Minibinder design against a bacterial peptidyl-prolyl cis-trans isomerase

Target sequence: MSAKADGERFLAENAKQEGVQVTPSGLQYTVIQEGNGPKPSASDVVEVHYHGTFINNKTFDSSYNRGQPASFPLNDVIPGWTEGLQLMSVGSIYKFFIPPHLAYGERGVPGAIPPDSVLIFEVELLAIK

Starting binder, 89 residues: MNERERKRNEEFQKQLDKGLVNVGISKEENDDGEDEYFAYVLVGPYAYVLEVSKEDYELFKEHEDNMIQYFKKVMKKYGLTFSDFELYR

The predicted pose of the binder on its target:
């Protein structure tokens, strides 16, 4: 079974799990912790901790492993992040299950992200900068 | 370069300077069956990718245990900024 088909099956099964929300774009998420701060807009720079894995739980990147938060302009990242973080209040921890069309698509990133990868991100929104 | 692009590149440069990035290399086969070589710098929800020569790819492999420092040396040696890279997002 192809990696594309495995990802599609994963998302179909995950969408049925308790607590998983699916947005109109196909982004899936669960709320691990809900904060009480403001929500960012697309034009904001966000400061986060994140842990990124593939559907087989292999880690491709993590700010926790580097021991420092990362900051990103929210309107200039993969679309799943742009949409997903706007759902979060500062202080929240969400888990995102991002279909390829909201991530790196058929192209992937040579050597880092295979084509048609579903990406799983656990994201802690620390601040809006 | 527009303000949005400048801000993104400056933030990414700061992360690279602090070693807060994921650097790697890849050898890929193109549609003509020829090898192409890449270096990437990935930070979560975006990445920069540069096509490199076979010689540079082999030199990256020789520095596999210090990839970030070698990447910074290559950028300095060739006068590169992230404007020279292809953005993946």
């Amino acid at each position: 079974m192809s990696a594309k088909a495995d990802g599609e099956r994963f998302l179909a099964e995950n969408a049925k799990q308790e607590g998983v929300q699916v947005t109109p774009s196909g982004l899936q998420y669960t709320v691990i912790q809900e904060g009480n701060g403001p929500k960012p807009s697309a034009s904001d720079v966000v400061e986060v901790h994140y842990h990124g894995t593939f559907i087989n739980n292999k880690t491709f990147d993590s700010s926790y492993n580097r021991g420092q938060p990362a900051s990103f302009p929210l309107n200039d990242v993969i679309p799943g992040w742009t949409e997903g973080l706007q759902l979060m209040s500062v202080g929240s921890i969400y888990k995102f299950f991002i279909p390829p069309h909201l991530a790196y698509g058929e192209r992937g990133v040579p050597g880092a992200i295979p084509p048609d990868s579903v990406l799983i991100f656990e994201v802690e929104l620390l601040a809006i900068k | 370069m527009n303000e949005r692009e400048r801000k993104r590149n400056e933030e990414f440069q700061k992360q690279l300077d602090k070693g807060l990035v994921n650097v790697g290399i890849s050898k890929e086969e193109n549609d003509d069956g020829e090898d192409e070589y890449f270096a990437y710098v990935l930070v979560g929800p975006y990445a920069y990718v540069l096509e490199v020569s076979k010689e540079d790819y082999e030199l990256f492999k020789e520095h596999e245990d210090n990839m970030i420092q070698y990447f910074k040396k290559v950028m300095k040696k060739y006068g590169l900024t992230f404007s020279d890279f292809e953005l993946y997002r």

The site on the isomerase includes an aromatic-rich pocket (Y50, F60, F72, V77, I78, W81, Y104 and F121) with the acidic D61. Around it lie R66, D76 and a loop from R107 to I113. The starting binder places its G44–P45 turn in the pocket, with its strands against the target loop and its first helix beside D76.

Every structure and binding outcome here comes from computational prediction, not measurement. Each round mutates the reference, the best design so far, and is compared with it.

Round 1. The mutation is G to Y at binder position 44, where the glycine backbone hydrogen-bonds to target Y50, D61 and Y104. With tyrosine in place, the binder is predicted to fall far short of the reference, which stays. The ring contacts Y50, F60, D61, Y104 and F121, but the backbone bond to Y104 disappears and contacts along the binder's first strand shift. The added bulk probably keeps the turn from seating properly.

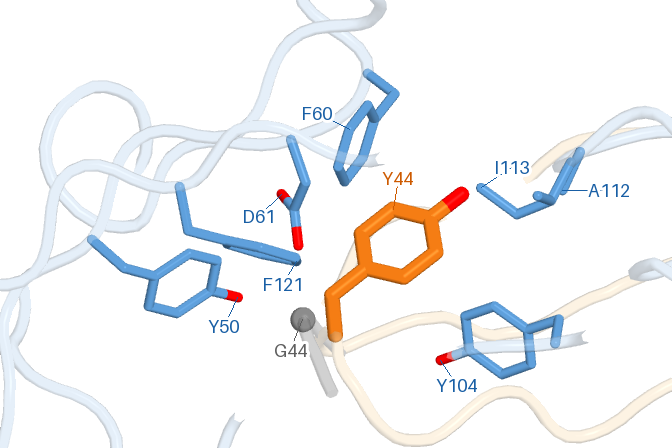
G to Y at position 44 near Y50, F60, D61 and Y104, with the old side chain gray, the new one orange and target residues blue. Only one of the repeated predictions is pictured each time, with dashes for its possible hydrogen bonds; the text follows the consensus of the predictions, so the two can differ.

Round 2. The mutations are Y to S at position 40, Y to R at 88 and R to A at 89. Binder Y40 rests on target G111 and A112, Y88 lies along Y104 and R107 through P110, and R89 touches V77 and forms a salt bridge with D76. In silico, the set should raise affinity, and it becomes the reference. S40 and R88 hydrogen-bond to the backbones of P110 and G108, A89 keeps V77, and binder L42 gains Y104. Bonding to the loop backbone may outweigh the lost salt bridge and R88's proximity to the like-charged R107, though no mutation is tested alone.

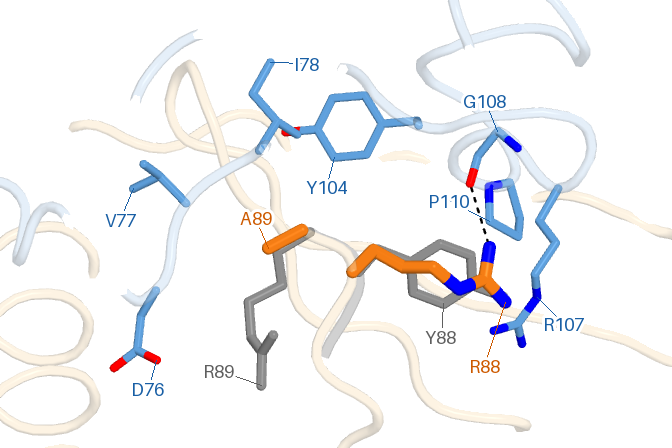
Y to R at position 88 and R to A at 89, with target D76, V77, Y104, R107 and G108.

Round 3. The mutation is L to I at position 20, a loop residue leaning on target R66. This swap is expected to leave the complex about as stable as before, so the reference stands. Isoleucine keeps the same contact, suggesting that side-chain branching matters little here.

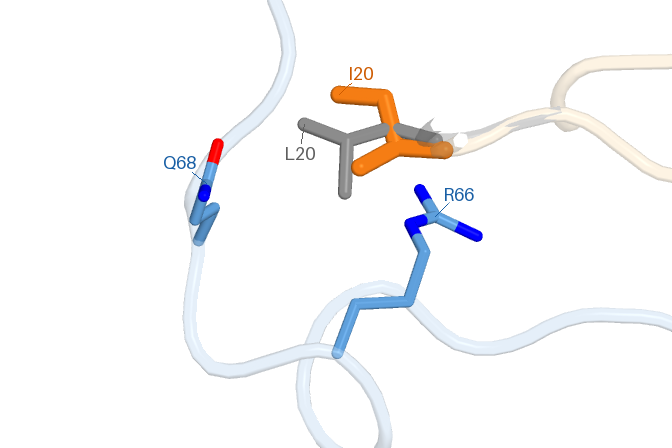
L to I at position 20, beside target R66 and Q68.

Round 4. The mutations are E to R at position 28, L to I at 87 and A to Q at 89. Binder E28 grazes target P110, L87 grazes D76, and the terminal A89 sits against V77. The combination seems to hurt predicted binding and is dropped. R28 and I87 make no lasting contact, and Q89 only brushes V77, A103 and Y104. Loosening these edges may cost more than binder A47 and R88 gain by reaching Y104 and V109.

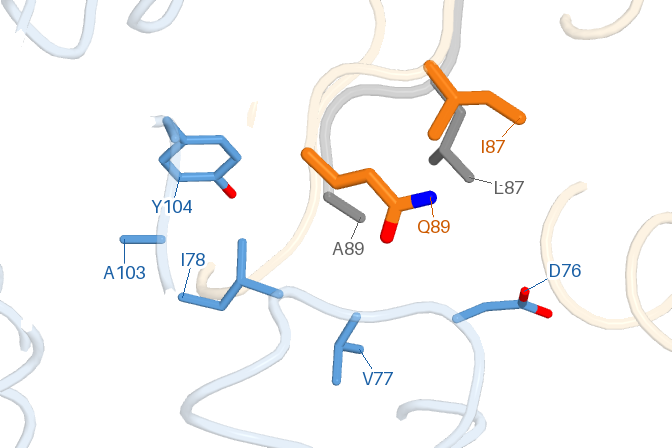
A to Q at position 89 and L to I at 87, near target D76, V77, A103 and Y104.

Round 5. The mutations are E to L at position 11, L to Y at 42 and A to L at 47. Binder E11 skims target S71, L42 nestles among F60, D61, Y104, V109 and I113, and A47 meets V109. With these in place, the binder is predicted to underperform the reference badly and is discarded. The model cannot place it reliably, so no new contacts can be read. Enlarging both residues that face V109 plausibly overcrowds the interface.

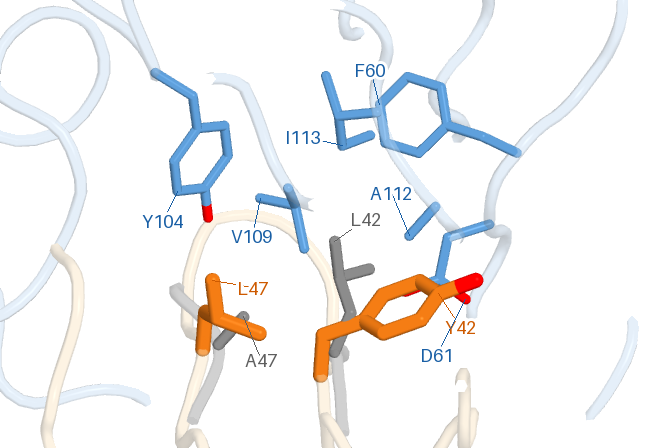
L to Y at position 42 and A to L at 47, with target F60, Y104, V109 and I113.

Round 6. The mutations are E to Q at position 28, L to N at 42 and R to I at 88. E28 lies at the edge of target P110, L42 fills its largely hydrophobic niche, and R88 contacts Y104 and R107 while bonding to the G108 backbone. In silico, these should lower affinity, and the reference stays. Q28 changes little, N42 only grazes D61 and A112, and I88 keeps Y104 and R107 without the hydrogen bond. Either the vacated niche or the missing bond could be responsible.

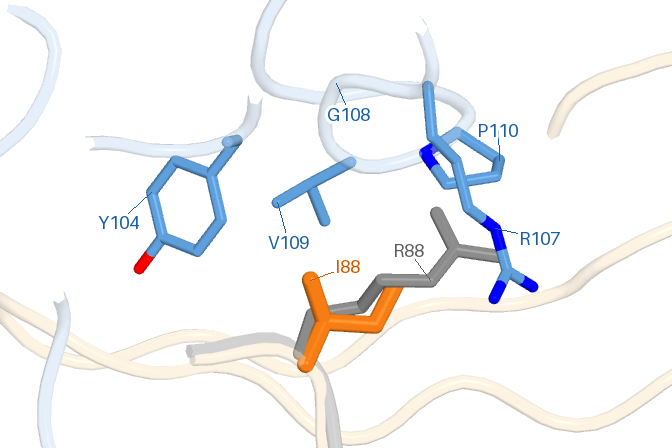
R to I at position 88, beside target Y104, R107 and G108.

Round 7. The mutations are R to F at position 8, E to N at 11 and L to E at 20. Binder R8 touches target P73 and forms a salt bridge with D76, E11 is marginally near S71, and L20 rests on R66. The set is expected to weaken the complex and is not kept. N11 bonds to the S71 backbone and E20 touches R66 and Q68. F8 still meets P73 and D76 but offers the aspartate no countercharge, a likely cost.

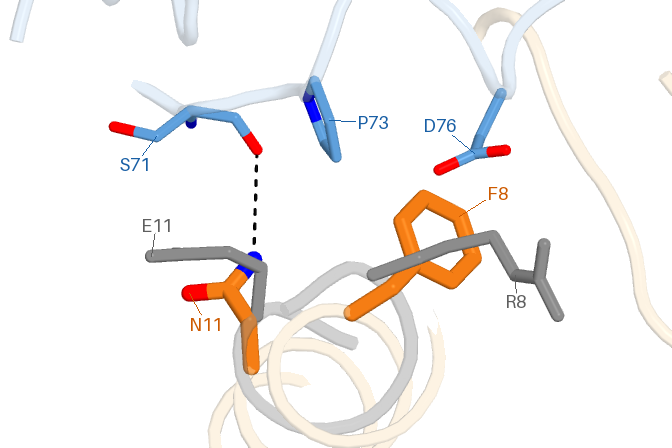
R to F at position 8 and E to N at 11, with target S71, P73 and D76.

Round 8. The mutations are R to S at position 8, S to Y at 26 and L to M at 42. R8 pairs with target D76, S26 touches P110, and L42 spans the niche from F60 to I113. The change seems to hurt predicted binding severely, so the reference holds. S8 trades the salt bridge for a hydrogen bond, and Y26 meets P110 while binder F38 loses it. M42 reaches only A112 and I113. The losses may add up, with methionine apparently a poor match for leucine's shape.

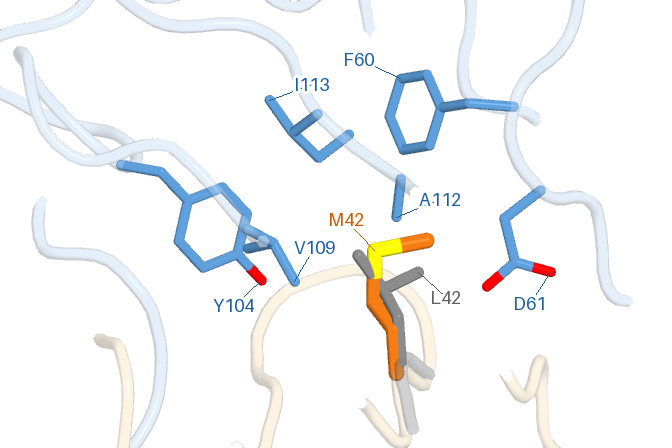
L to M at position 42, among target F60, Y104, V109, A112 and I113.

Round 9. The mutations are E to F at position 28, Y to F at 46 and A to D at 47. E28 brushes target P110, Y46 lies on F72 and V77 with its backbone bonded to Y104, and A47 faces V109. With these in place, the binder is predicted to do far worse than the reference and is set aside. No dependable binding arrangement emerges. A carboxylate pressed against hydrophobic V109 is a reasonable suspect, but the other mutations cannot be excluded.

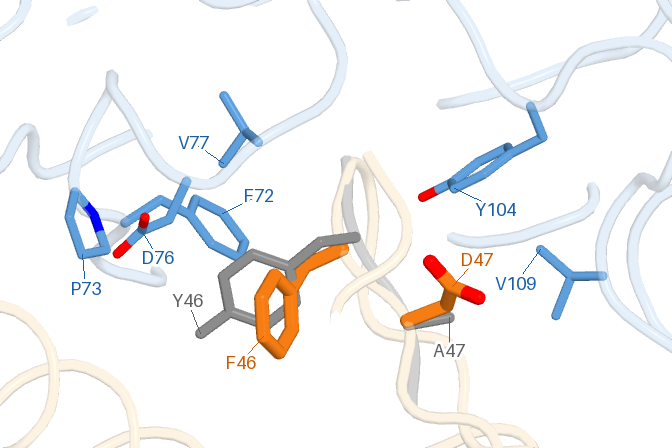
Y to F at position 46 and A to D at 47, with target F72, V77, Y104 and V109.

Round 10. The mutation is V to Q at position 43, just before the turn, where valine contacts target F72. In silico, glutamine should raise affinity, and this design becomes the reference. Q43 also contacts F72, with no new hydrogen bond, so the contacts do not explain the gain.

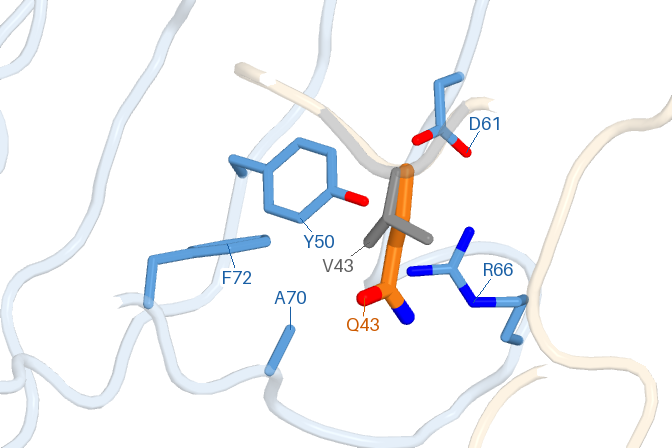
V to Q at position 43, near target Y50, R66, A70 and F72.

Round 11. The mutations are G to A at position 24, Y to Q at 46 and L to F at 87. G24 makes faint contact with target P110 and G111, Y46 covers F72 and V77, and L87 only just reaches D76. The set is expected to strengthen the complex and is carried forward as the reference. A24 settles on G111 and A112, and F87 on D76. Q46 preserves tyrosine's contacts and adds a hydrogen bond to the D76 backbone. Binder A47 also gains Y104, and R88 bonds to the R107 backbone. Several modest improvements in fit probably share the credit.

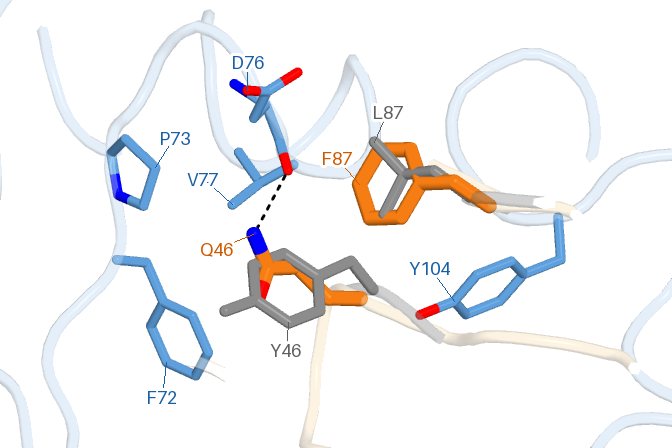
Y to Q at position 46 and L to F at 87, with target F72, D76, V77 and Y104.

Round 12. The mutations are F to S at position 38, Q back to Y at 46 and E to I at 86. F38 rests on target P110, Q46 bonds to the D76 backbone, and E86 forms a salt bridge with R107. The change seems to hurt greatly in the model and is dropped. S38 hardly reaches P110, Y46 touches D76 without the bond, and I86 leaves the interface. Tyrosine served in earlier references, so the losses at 38 and 86 probably contribute.

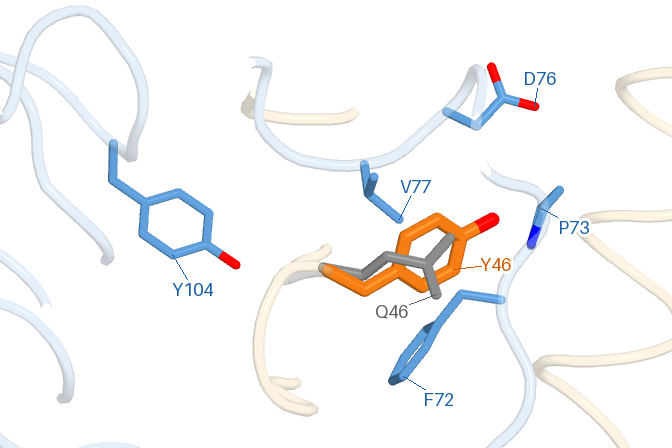
Q to Y at position 46, beside target F72, D76 and V77.

Round 13. The mutation is N to E at binder position 66, a loop residue with no persistent target contact. With glutamate in place, the binder is predicted to roughly match the reference, which is retained. E66 also stays clear of the target, which likely explains why its charge matters little.

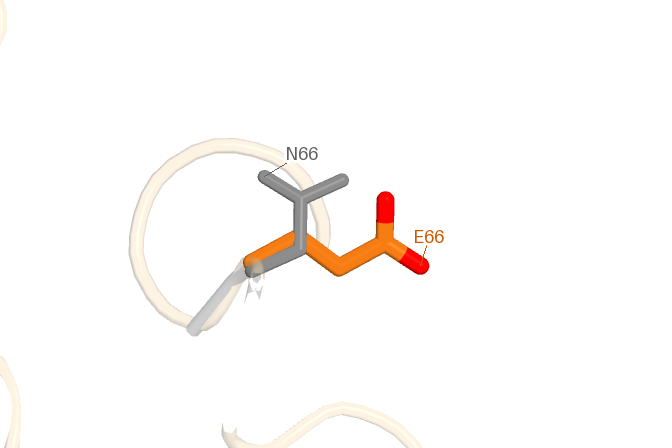
N to E at position 66, with no target residue close enough to draw.

Round 14. The mutations are N to D at position 22, E to A at 86 and F to L at 87. In the reference, N22 hydrogen-bonds to target D61, E86 pairs with R107, and F87 lies against D76. In silico, these should lower affinity sharply, and they are not kept. D22 puts a negative charge beside D61, while A86 and L87 lose touch with the target. Binder L42 also loses D61 and V109, and Q46 loses V77. Repulsion and the missing salt bridge may together unsettle the core.

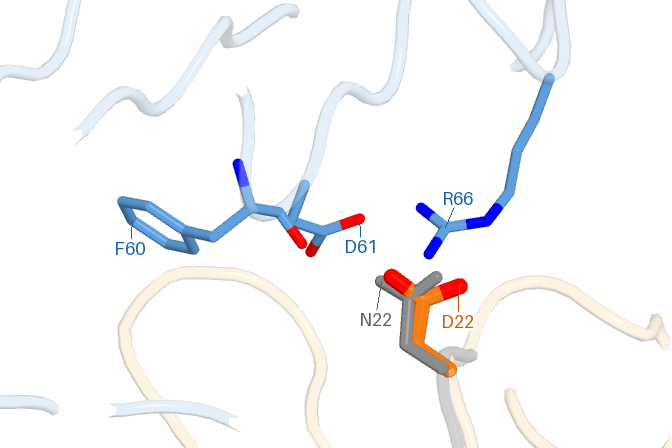
N to D at position 22, near target F60, D61 and R66.

Round 15. The mutations are E to K at position 11, L to N at 20 and N to V at 22. E11 has no regular partner, L20 touches target R66 and Q68 and bonds to R66 through its backbone, and N22 bonds to D61. The set is expected to leave the complex essentially unchanged, and the reference stays. K11 bonds to the S71 backbone, N20 keeps R66 but not Q68, and V22 touches D61 without bonding. Unless gains and losses cancel, the bond at 22 looks dispensable, pointing to charge as aspartate's drawback there.

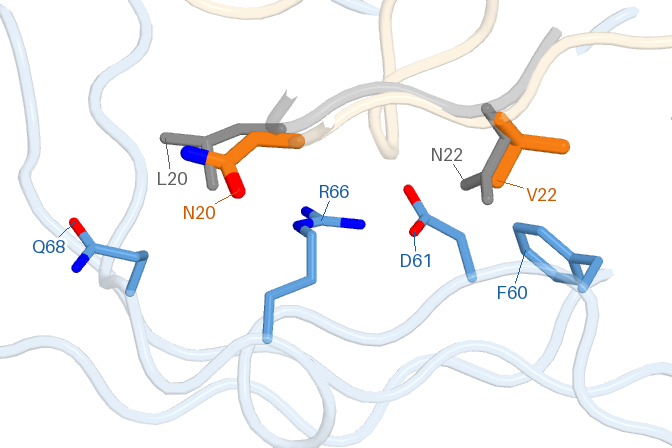
L to N at position 20 and N to V at 22, with target D61, R66 and Q68.

Round 16. The mutations are R to V at position 4, S to T at 26 and Q to E at 43. R4 bonds to the target's N75 backbone and forms a salt bridge with D76, S26 meets P110, and Q43 meets F72. The change seems to hurt predicted binding and is discarded. T26 adds G111 and E43 gains a salt bridge with R66, but V4 merely touches D76. Losing the arginine's polar interactions may outweigh the gains.

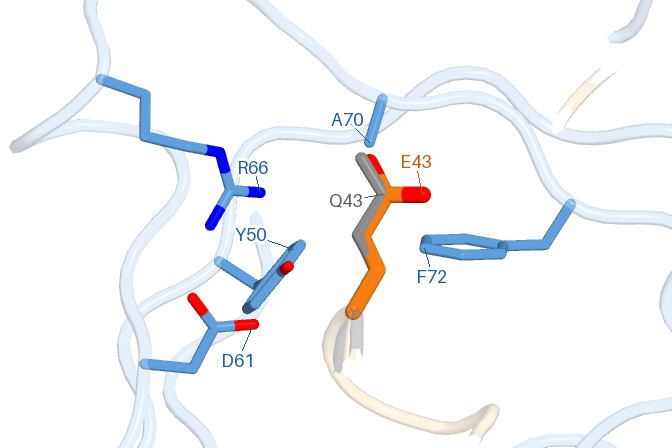
Q to E at position 43, near target D61, R66 and F72.

Round 17. The mutation is G to N at position 44, whose backbone bonds to target Y50, D61 and Y104. With asparagine in place, the binder is predicted to underperform the reference, which stays. The new side chain bonds to D61 and Y104 and touches F60 and F121. However, the backbone bond to Y104 goes, and binder L42 slides off D61, Y104 and I113 toward A112. As with tyrosine, filling this space appears to displace neighboring contacts.

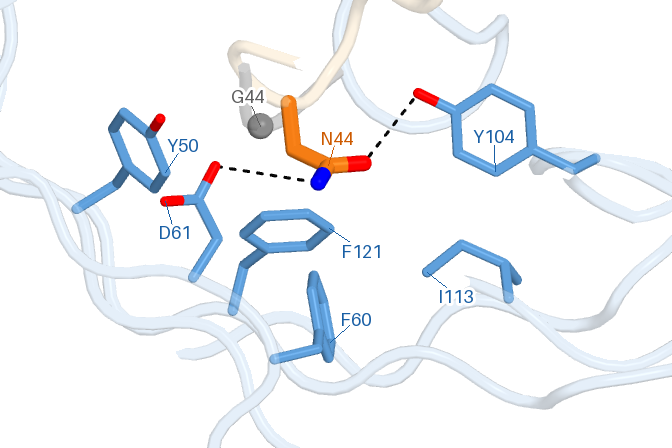
G to N at position 44, among target Y50, F60, D61, Y104 and F121.

The best design is the one from round 11. It carries A24, S40, Q43, Q46, F87, R88 and A89, and is predicted to bind far better than the start, with a confidently modelled interface.

Final binder: MNERERKRNEEFQKQLDKGLVNVAISKEENDDGEDEYFASVLQGPQAYVLEVSKEDYELFKEHEDNMIQYFKKVMKKYGLTFSDFEFRA

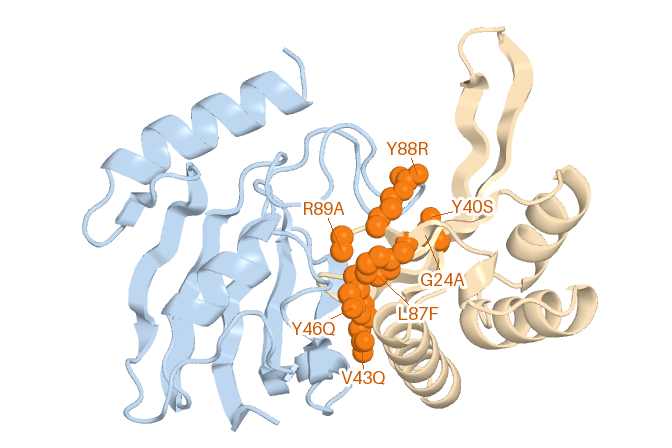
The final complex, with the target pale blue, the binder pale orange and side chains that differ from the start as orange spheres.

The predictions favor a compact turn in the pocket. Glycine at binder position 44 bonds through its backbone, and both larger replacements fare worse. P45, never varied, contacts target F72, V77, I78 and W81. Glutamine is favored over valine at 43, and glutamine at 46 can reach the D76 backbone.

Other preferences rest on grouped mutations and are less certain. The models favor leucine at 42 and alanine at 47 against the hydrophobic patch around Y104 and V109. Along the target loop, they favor small residues at 24 and 40, phenylalanine at 38 and a backbone-bonding arginine at 88. At the rim, they favor R4, R8 and F87 beside target D76, and E86 opposite R107. Binder positions 11, 20 and 66 appear more forgiving.

On these predictions, avoid bulk at 44, bulk or charge at 47, an acid at 22 facing D61, and removal of the salt bridges made by R4, R8 and E86.